# Editing a minibinder against a tetratricopeptide repeat protein

The target is a tetratricopeptide repeat protein from Nostocales: MRRIGCYEEALFSYEKAIKIKIDYSMAWFGCGHALRDLKRYHEAIYCYDKCLELQPDFHWVWYTKARYHTLEGNIDLALESLNEAIELIADRYTELAKTEPIFDALREDIRFQKLIPN

The starting binder has 73 residues: DKELKELMELVQDVAREYDNVIDNEDASEKAYKKTIKAIEKVIEKAPEDSDIEAFLKMLLKALKKAFKEFLNQ

Folding the sequences together gives this model.
């Protein structure tokens, strides 16, 4: 029981830390959104990156990051970010990307066409 | 944690709705009202004094300000 009890206490501590980490990622997401609303996209992307370090499965942040990398002309990073969102929820993000006006700059790129087939 | 996972999906949904309204110069009065109500509902589910709650309240404040400006046009 003592060895098992210590293992269970460690598991509880890790679960609590994960919840705090997920919650804290929202502060970074909020910072990113405030900067985005000020049209400071490069700084917003930095905040989104910090958010994703804490919560890598935050699929909306990956998609948002792809949009703003596209606006910044960072094509490689835009496609990488879009791929991450698609890997998390393929049906949703392929459909959203088909009609996203920001991504019009990417439609002739073969990498985009592979991610978003007709 | 199922409850936290479900909350985070709701947060992402309302964040998307917020972005669609804020990024759209032609957003309707109905779109503003719907999104405000959606954010308010998710706030009710957020843990008190959490960063999740603070984020949602920040979105709500910004959206209400934008809506007030929309109504004054």
């Amino acid at each position: 029981m003592r060895r098992i009890g210590c293992y269970e206490e460690a598991l509880f501590s890790y679960e609590k830390a994960i919840k705090i980490k997920i919650d804290y990622s929202m502060a970074w997401f909020g910072c990113g959104h405030a900067l985005r609303d000020l049209k400071r996209y490069h700084e917003a992307i930095y905040c989104y990156d910090k958010c994703l370090e804490l919560q890598p499965d935050f699929h909306w942040v990956w998609y948002t990051k792809a949009r703003y990398h596209t606006l910044e002309g960072n094509i490689d990073l835009a496609l990488e970010s879009l791929n991450e969102a698609i890997e998390l929820i393929a049906d949703r993000y392929t459909e959203l990307a088909k009609t996203e006006p920001i991504f019009d700059a990417l439609r002739e790129d073969i990498r985009f066409q592979k991610l978003i087939p007709n | 944690d199922k409850e936290l996972k479900e909350l985070m999906e709701l947060v992402q949904d309302v964040a998307r709705e917020y972005d669609n309204v804020i990024d759209n110069e032609d957003a309707s009065e109905k779109a503003y009202k719907k999104t405000i109500k959606a954010i308010e509902k998710v706030i009710e589910k957020a843990p008190e004094d959490s960063d999740i709650e603070a984020f949602l309240k920040m979105l709500l404040k910004a959206l209400k300000k934008a809506f007030k400006e929309f109504l004054n046009q």

The site is mostly helical. The target's Ile22, Met26, Phe29, Phe58 and Trp60 offer nonpolar surface, while its Lys19, Asp23, His33, Arg36, His59, Arg67 and Arg92 offer charges and hydrogen bonds. The binder meets them mainly with helices 1 and 3.

Every structure here is computed, as is every judgment of whether binding rises, falls or holds; nothing is measured. All edits are to the binder, and each mutant is compared with the working design, the best one so far.

## 1. E9I + Y18V + D51R

The thing to know about E9I + Y18V + D51R is that it greatly weakens the predicted interaction. The edits replace Glu9, which hydrogen-bonds to target His59, Tyr18, which rests against target His33, and Asp51, beside target Asp23. The mutant cannot be placed reliably on the target, so no contact identifies the culprit.

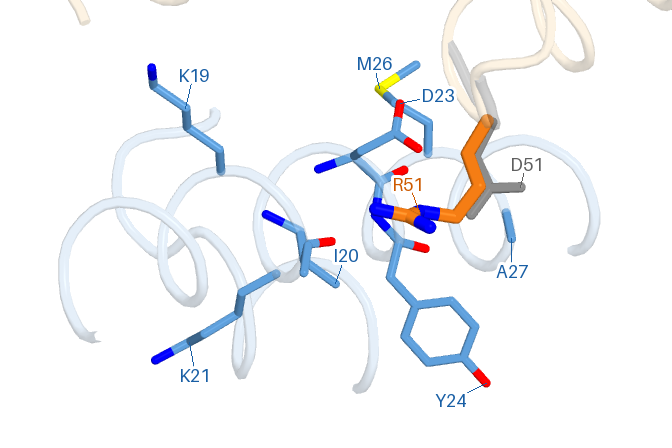
D51R, overlaid on the earlier pose, with the old side chain gray, the new one orange, and target residues including Asp23, Tyr24 and Met26 blue. Each close-up shows one of several predicted models, with close polar atoms joined by dashes; only those that persist from model to model count as bonds in the text.

## 2. A15V + R16F + D51A

The modelled grip of the A15V + R16F + D51A mutant loosens sharply. Each new residue adds a nonpolar contact, with target Trp60, Leu96 and Met26 respectively. However, binder Asp19 loses its hydrogen bond and packing with Trp60, suggesting that the additions disturb more useful interactions.

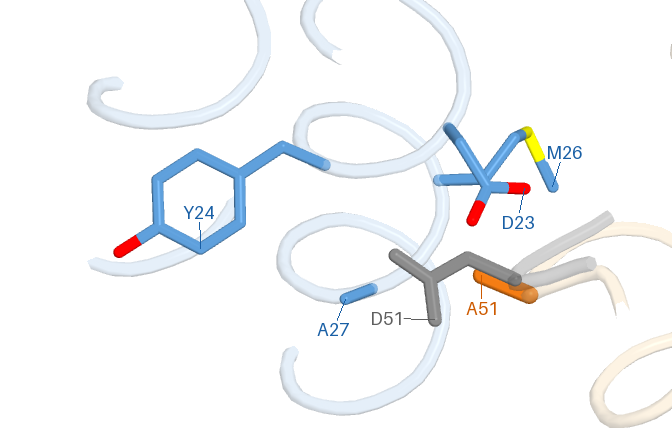
D51A beside target Asp23, Tyr24, Met26 and Ala27.

## 3. Q12N + F55I

The predicted binding outcome for Q12N + F55I is a large gain. In helix 1, Asn12 keeps glutamine's hydrogen bonds to target His59 and the Trp60 backbone with a shorter, less flexible side chain. In helix 3, Ile55 still covers target Met26, Phe29 and Gly30, and adds Ala27. The smaller residues may fit more comfortably, though their contributions cannot be separated. Both enter the working design.

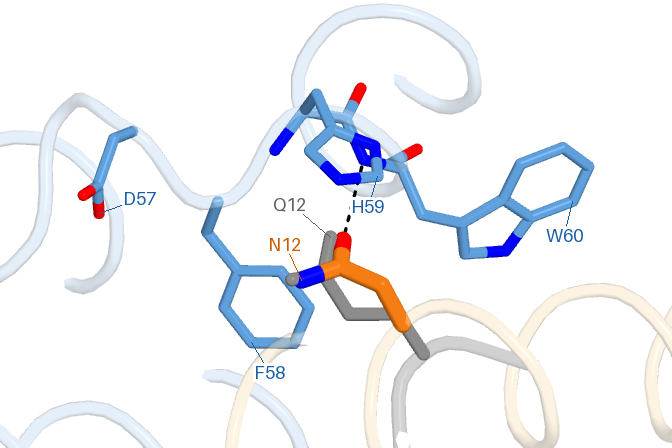
Q12N beside target Phe58, His59 and Trp60.

## 4. R16W + I52F

R16W + I52F appears to impair predicted binding severely. Large rings replace Arg16, which lies against target Trp60, and Ile52, which meets target Asp23 and Met26. Crowding is plausible, but there is no trustworthy arrangement of the complex to inspect.

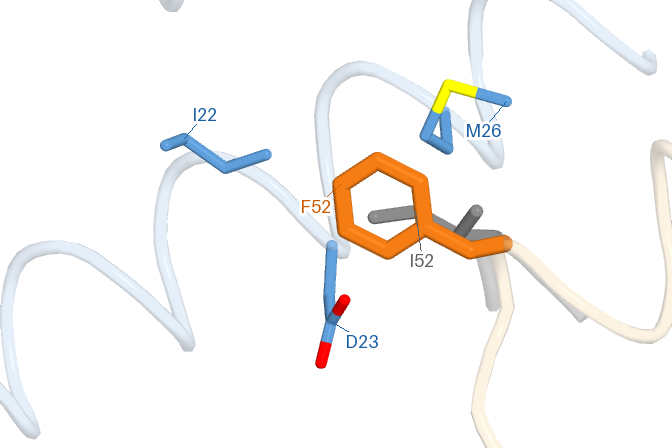
I52F with target Ile22, Asp23 and Met26.

## 5. R16L

What matters about R16L is that it weakens the computed interaction. Leucine still touches target Trp60 and removes a positive charge near target Arg92. That sounds helpful, so the contacts do not explain the loss.

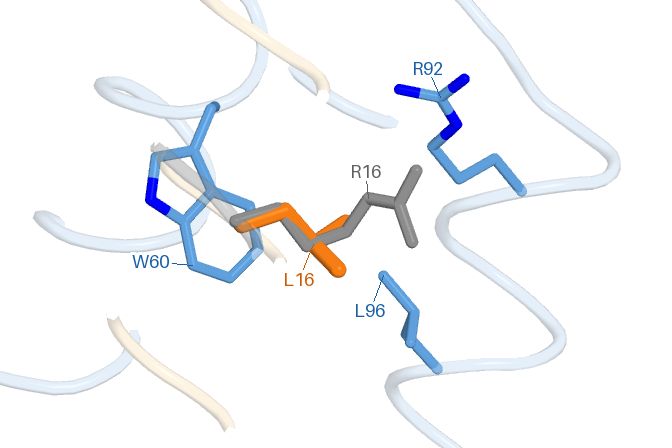
R16L near target Trp60, Arg92 and Leu96.

## 6. D51N

The predicted grip of the D51N mutant tightens. Binder Asp51, early in helix 3, puts a negative charge beside target Asp23. Asparagine is similar in size but neutral, and its amide can donate hydrogen bonds. It keeps the existing backbone hydrogen bond and adds bonds to Asp23's side chain and backbone. Exchanging repulsion for attraction probably explains the gain, and D51N is carried forward.

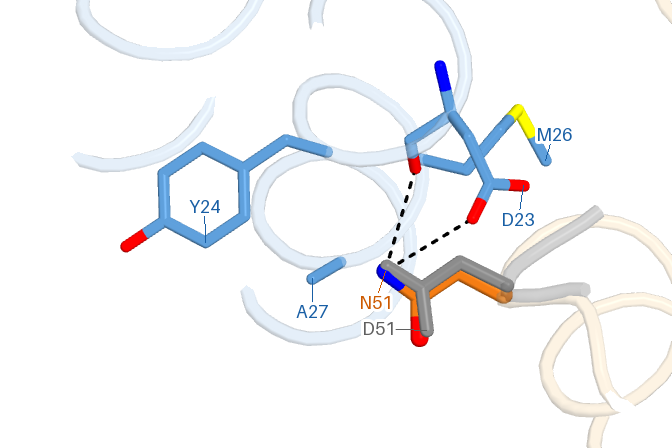
D51N beside target Asp23, Tyr24, Met26 and Ala27.

## 7. D13H + S50R

Against the working design, D13H + S50R is a loss in computed binding. His13 gives up aspartate's salt bridge to target Arg92. Arg50, in a binder loop, leans on target Asp23, which serine only grazes, but forms no salt bridge. The lost charge pair is the likelier cause, though it is not tested alone.

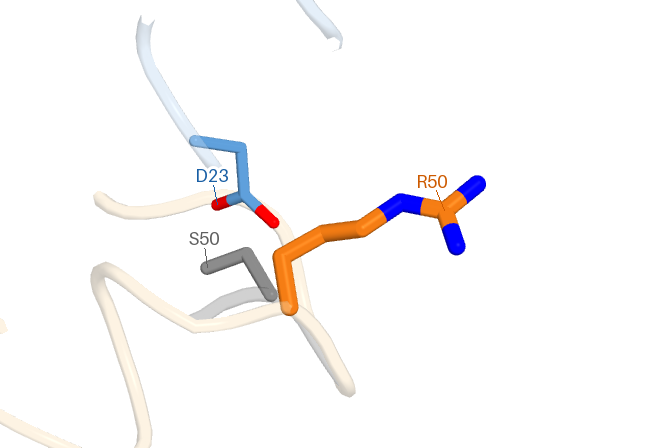
S50R beside target Asp23.

## 8. I52K

I52K appears to damage modelled binding badly. Binder Ile52 lies against target Met26 while its backbone hydrogen-bonds to target Asp23. With lysine, no dependable bound position emerges. A charge is probably costly on this nonpolar patch, even with an aspartate nearby.

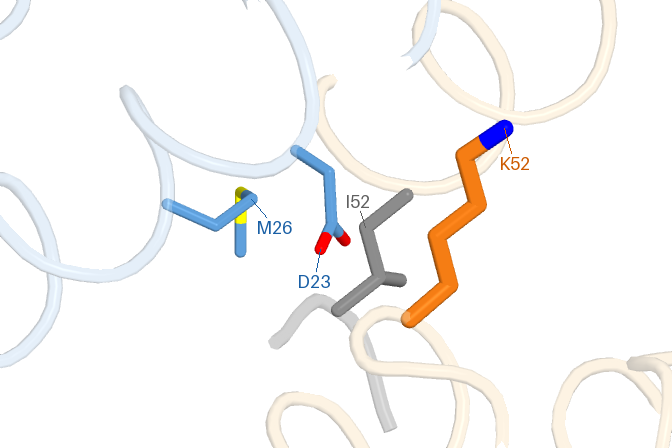
I52K, overlaid on the earlier pose, with target Asp23 and Met26.

## 9. N12Y

The point about N12Y is that it greatly weakens the predicted interaction. Tyrosine finds hydrogen bonds to target Gln55 and Asp57, but loses asparagine's bonds to His59 and the Trp60 backbone. Binder positions 12 and 15 both stop packing against Trp60. The ring seems too large to reproduce the amide's fit.

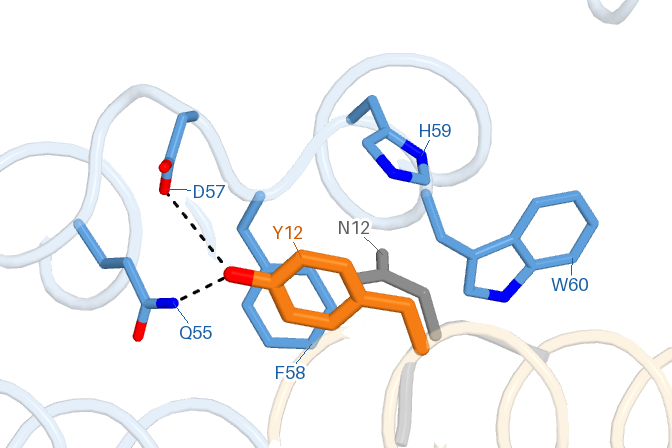
N12Y among target Gln55, Asp57, Phe58, His59 and Trp60.

## 10. R16F + S50N + I55R

With R16F + S50N + I55R, the computed grip loosens greatly. Phe16 adds contact with target Leu96, and Asn50 has no lasting partner. Arg55 forms a salt bridge with target Asp23 but abandons Phe29 and Gly30, while binder Asn51's backbone loses its bond to Asp23. The new charge pair may come at the cost of the surrounding fit.

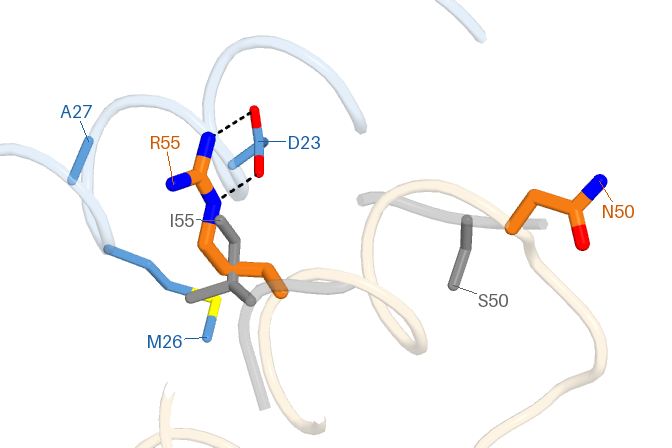
I55R + S50N near target Asp23, Met26 and Ala27, with the old binder overlaid on the new pose.

## 11. N12D + A15M + R16F

The expected binding outcome for N12D + A15M + R16F is a large loss. All three original residues touch target Trp60, so charge and bulk change together in one small area. The mutant's placement is too uncertain to show which matters.

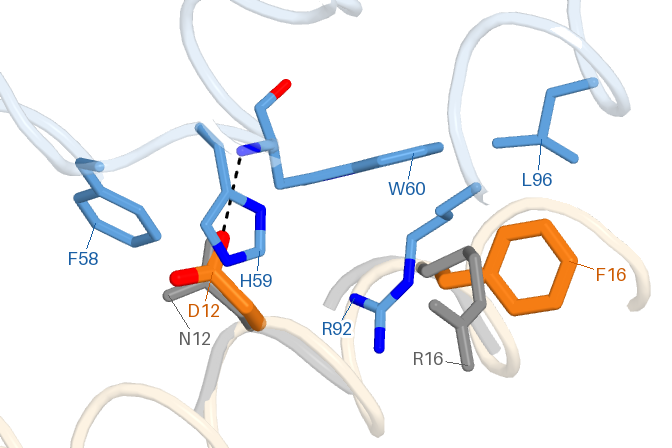
N12D + R16F with target His59, Trp60, Arg92 and Leu96.

## 12. L59V

L59V appears to reduce predicted binding. Leu59, in binder helix 3, rests on target His33, which the shorter valine scarcely reaches. Binder Ala15 also loses contact with target Phe29, and Asn51 loses a hydrogen bond to target Asp23. Leucine's reach may help seat both helices.

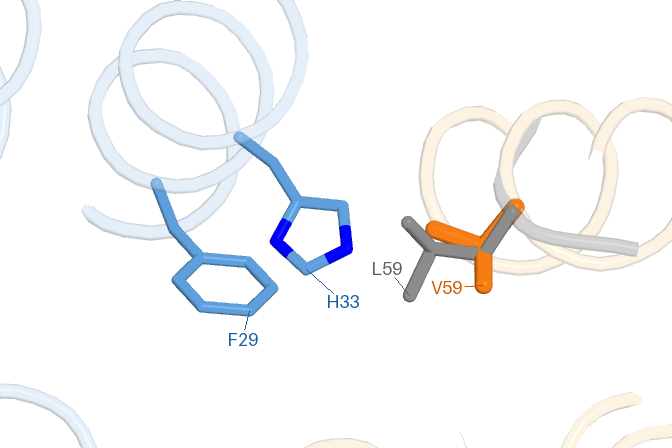
L59V near target Phe29 and His33.

## 13. N12D + N51K

The thing to know about N12D + N51K is that it weakens the modelled interaction. Asp12 retains the hydrogen bonds but no longer packs against target Trp60. Lys51 reaches target Tyr24 and Ala27, yet loses the amide's bonds to Asp23 without forming a salt bridge. An opposite charge nearby does not guarantee a pairing.

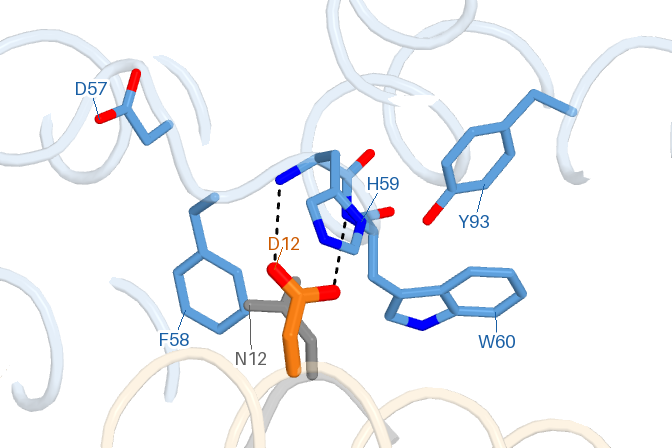
N12D beside target Asp57, Phe58, His59 and Trp60.

## 14. N12E + D13N + N51F

The predicted grip of N12E + D13N + N51F is far looser. Glu12 preserves its position's contacts, but Asn13 loses the salt bridge to target Arg92, and Phe51 cannot make side-chain hydrogen bonds to target Asp23. These losses plausibly outweigh the ring's added contact with target Tyr24 and Ala27.

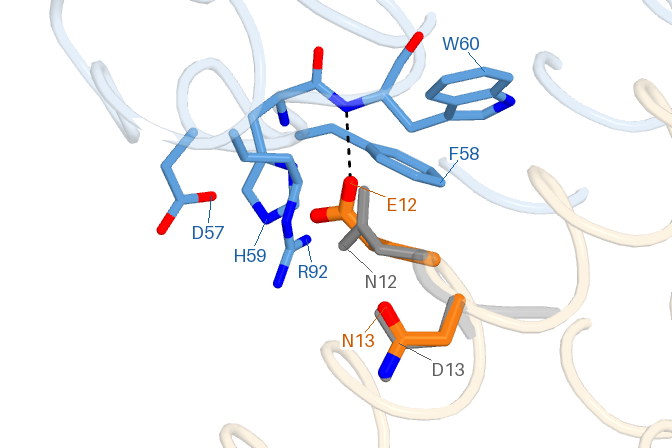
N12E + D13N near target His59, Trp60 and Arg92.

## 15. D1E + A15G + D19S

For D1E + A15G + D19S, the computed binding outcome is a heavy loss. Glu1 loses the salt bridge to target Lys19 and sits near the like-charged target Glu15. Gly15 lacks the methyl that touches target Phe29 and Trp60, though its backbone bonds to Trp60. Ser19 forfeits aspartate's polar links to target His33, Arg36 and Trp60. Any of these could contribute.

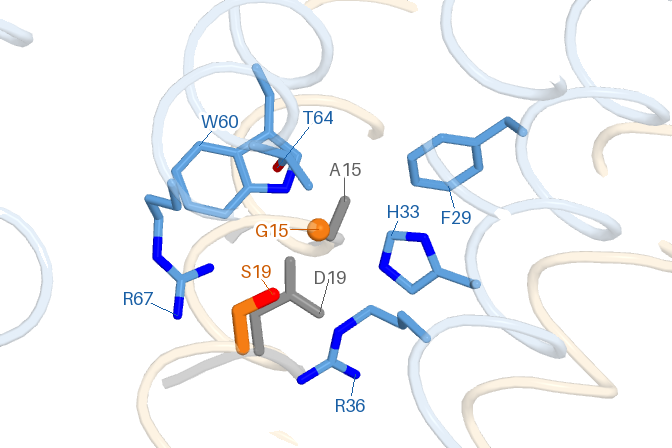
A15G + D19S near target Phe29, His33, Arg36 and Trp60.

## 16. R16E + I55F + F67Y

R16E + I55F + F67Y appears to impair modelled binding. Glu16 turns a like-charge encounter with target Arg92 into a salt bridge, Phe55 trades target Ala27 for His33, and position 67 stays out of steady contact. The contacts give no clear explanation, though the result fits a preference for isoleucine at 55, as mutant 3 suggests.

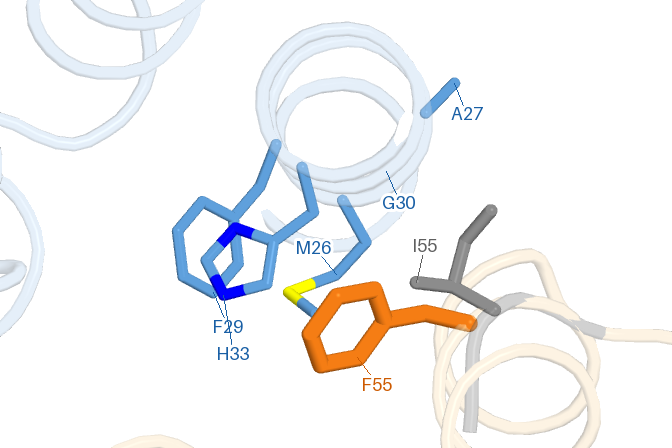
I55F against target Met26, Ala27, Phe29, Gly30 and His33.

## 17. R16K

The point about R16K is that it leaves the predicted interaction about the same. Lysine keeps a long, positively charged side chain against target Trp60 and also touches Leu96. The working design retains arginine.

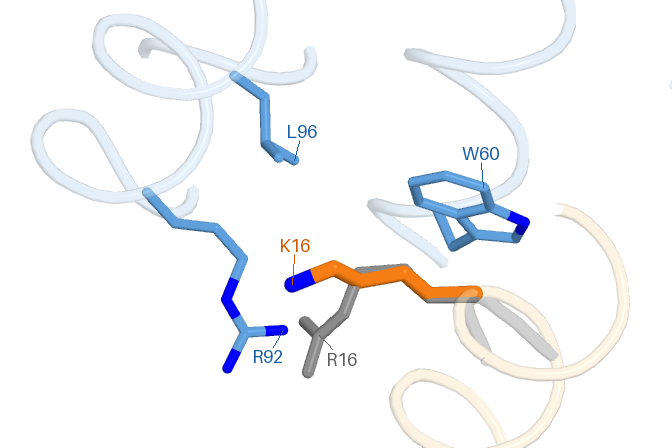
R16K near target Trp60, Arg92 and Leu96.

## 18. R16Q + Y18H + F70K

The computed grip of R16Q + Y18H + F70K tightens. Gln16 stays against target Trp60 without putting a charge near Arg92. His18 only brushes target His33 and Arg36, losing tyrosine's hydrogen bond to target Asp37, and position 70 makes no lasting contact either way. Charge relief alone is unconvincing, since R16L also provides it, so the source of the gain is unresolved. All three edits are carried forward.

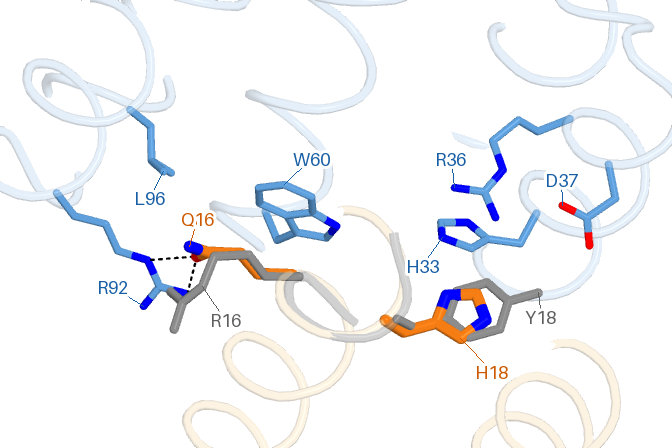
R16Q + Y18H near target His33, Arg36, Asp37, Trp60 and Arg92.

## 19. D19S

The predicted binding outcome for D19S is a loss. Binder Asp19 hydrogen-bonds to target His33 and Trp60 and forms a salt bridge with Arg36. Serine still touches Trp60 and gains a hydrogen bond to target Arg67, but its small neutral hydroxyl apparently cannot replace the carboxylate's network.

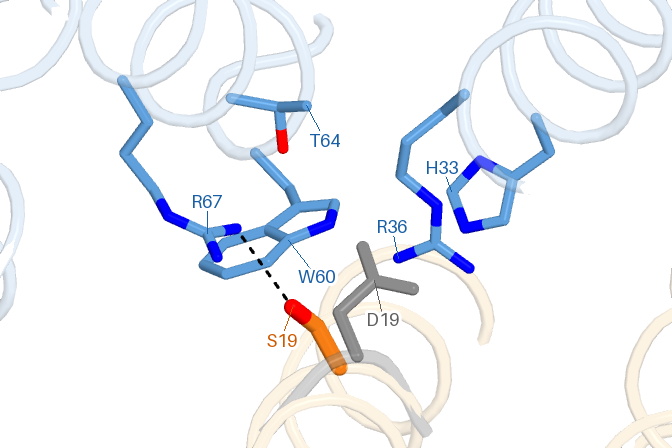
D19S among target His33, Arg36, Trp60 and Arg67.

## The resulting design

The best design overall carries Q12N + R16Q + Y18H + D51N + F55I + F70K and is predicted to bind far better than the start: DKELKELMELVNDVAQEHDNVIDNEDASEKAYKKTIKAIEKVIEKAPEDSNIEAILKMLLKALKKAFKEKLNQ

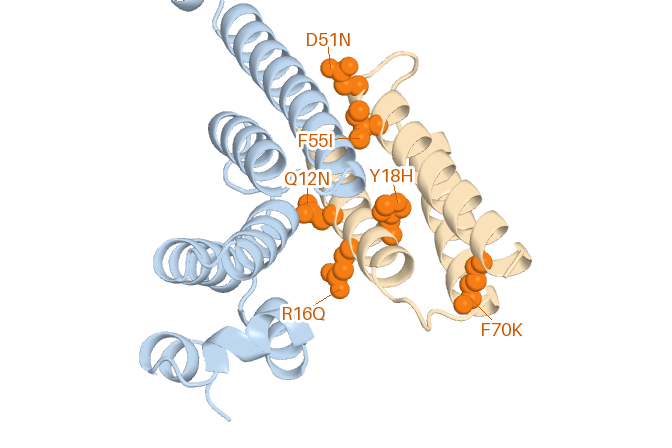
The final complex, with the target pale blue, the binder pale orange, and side chains that differ from the start as orange spheres.

## What this target wants

Along binder helix 1, the predictions favor precise polar contacts around target Trp60: a short neutral amide at 12 for His59 and the Trp60 backbone, and aspartate at 19 for His33, Arg36 and Trp60. Combined edits also suggest keeping alanine at 15, and aspartate at 13 to pair with target Arg92. Position 16 accepts arginine, lysine or, in combination, glutamine. Binder Leu4, Met8 and Val11 supply nonpolar packing and binder Asp23 supplies salt bridges, but their importance is untested.

Along helix 3, the predictions favor asparagine at 51 facing target Asp23, with aliphatic side chains beyond it: Ile52 against target Met26, probably Ile55 across target Met26, Phe29 and Gly30, and Leu59 reaching target His33.

They disfavor tyrosine at 12, leucine at 16, serine at 19, a negative charge at 51, lysine at 52 and valine at 59. Aromatic rings at 16 and arginine at 55 also fare poorly, though they appear only alongside other edits. Throughout, a new contact seldom improves predicted binding when it costs an established hydrogen bond or a snug nonpolar fit.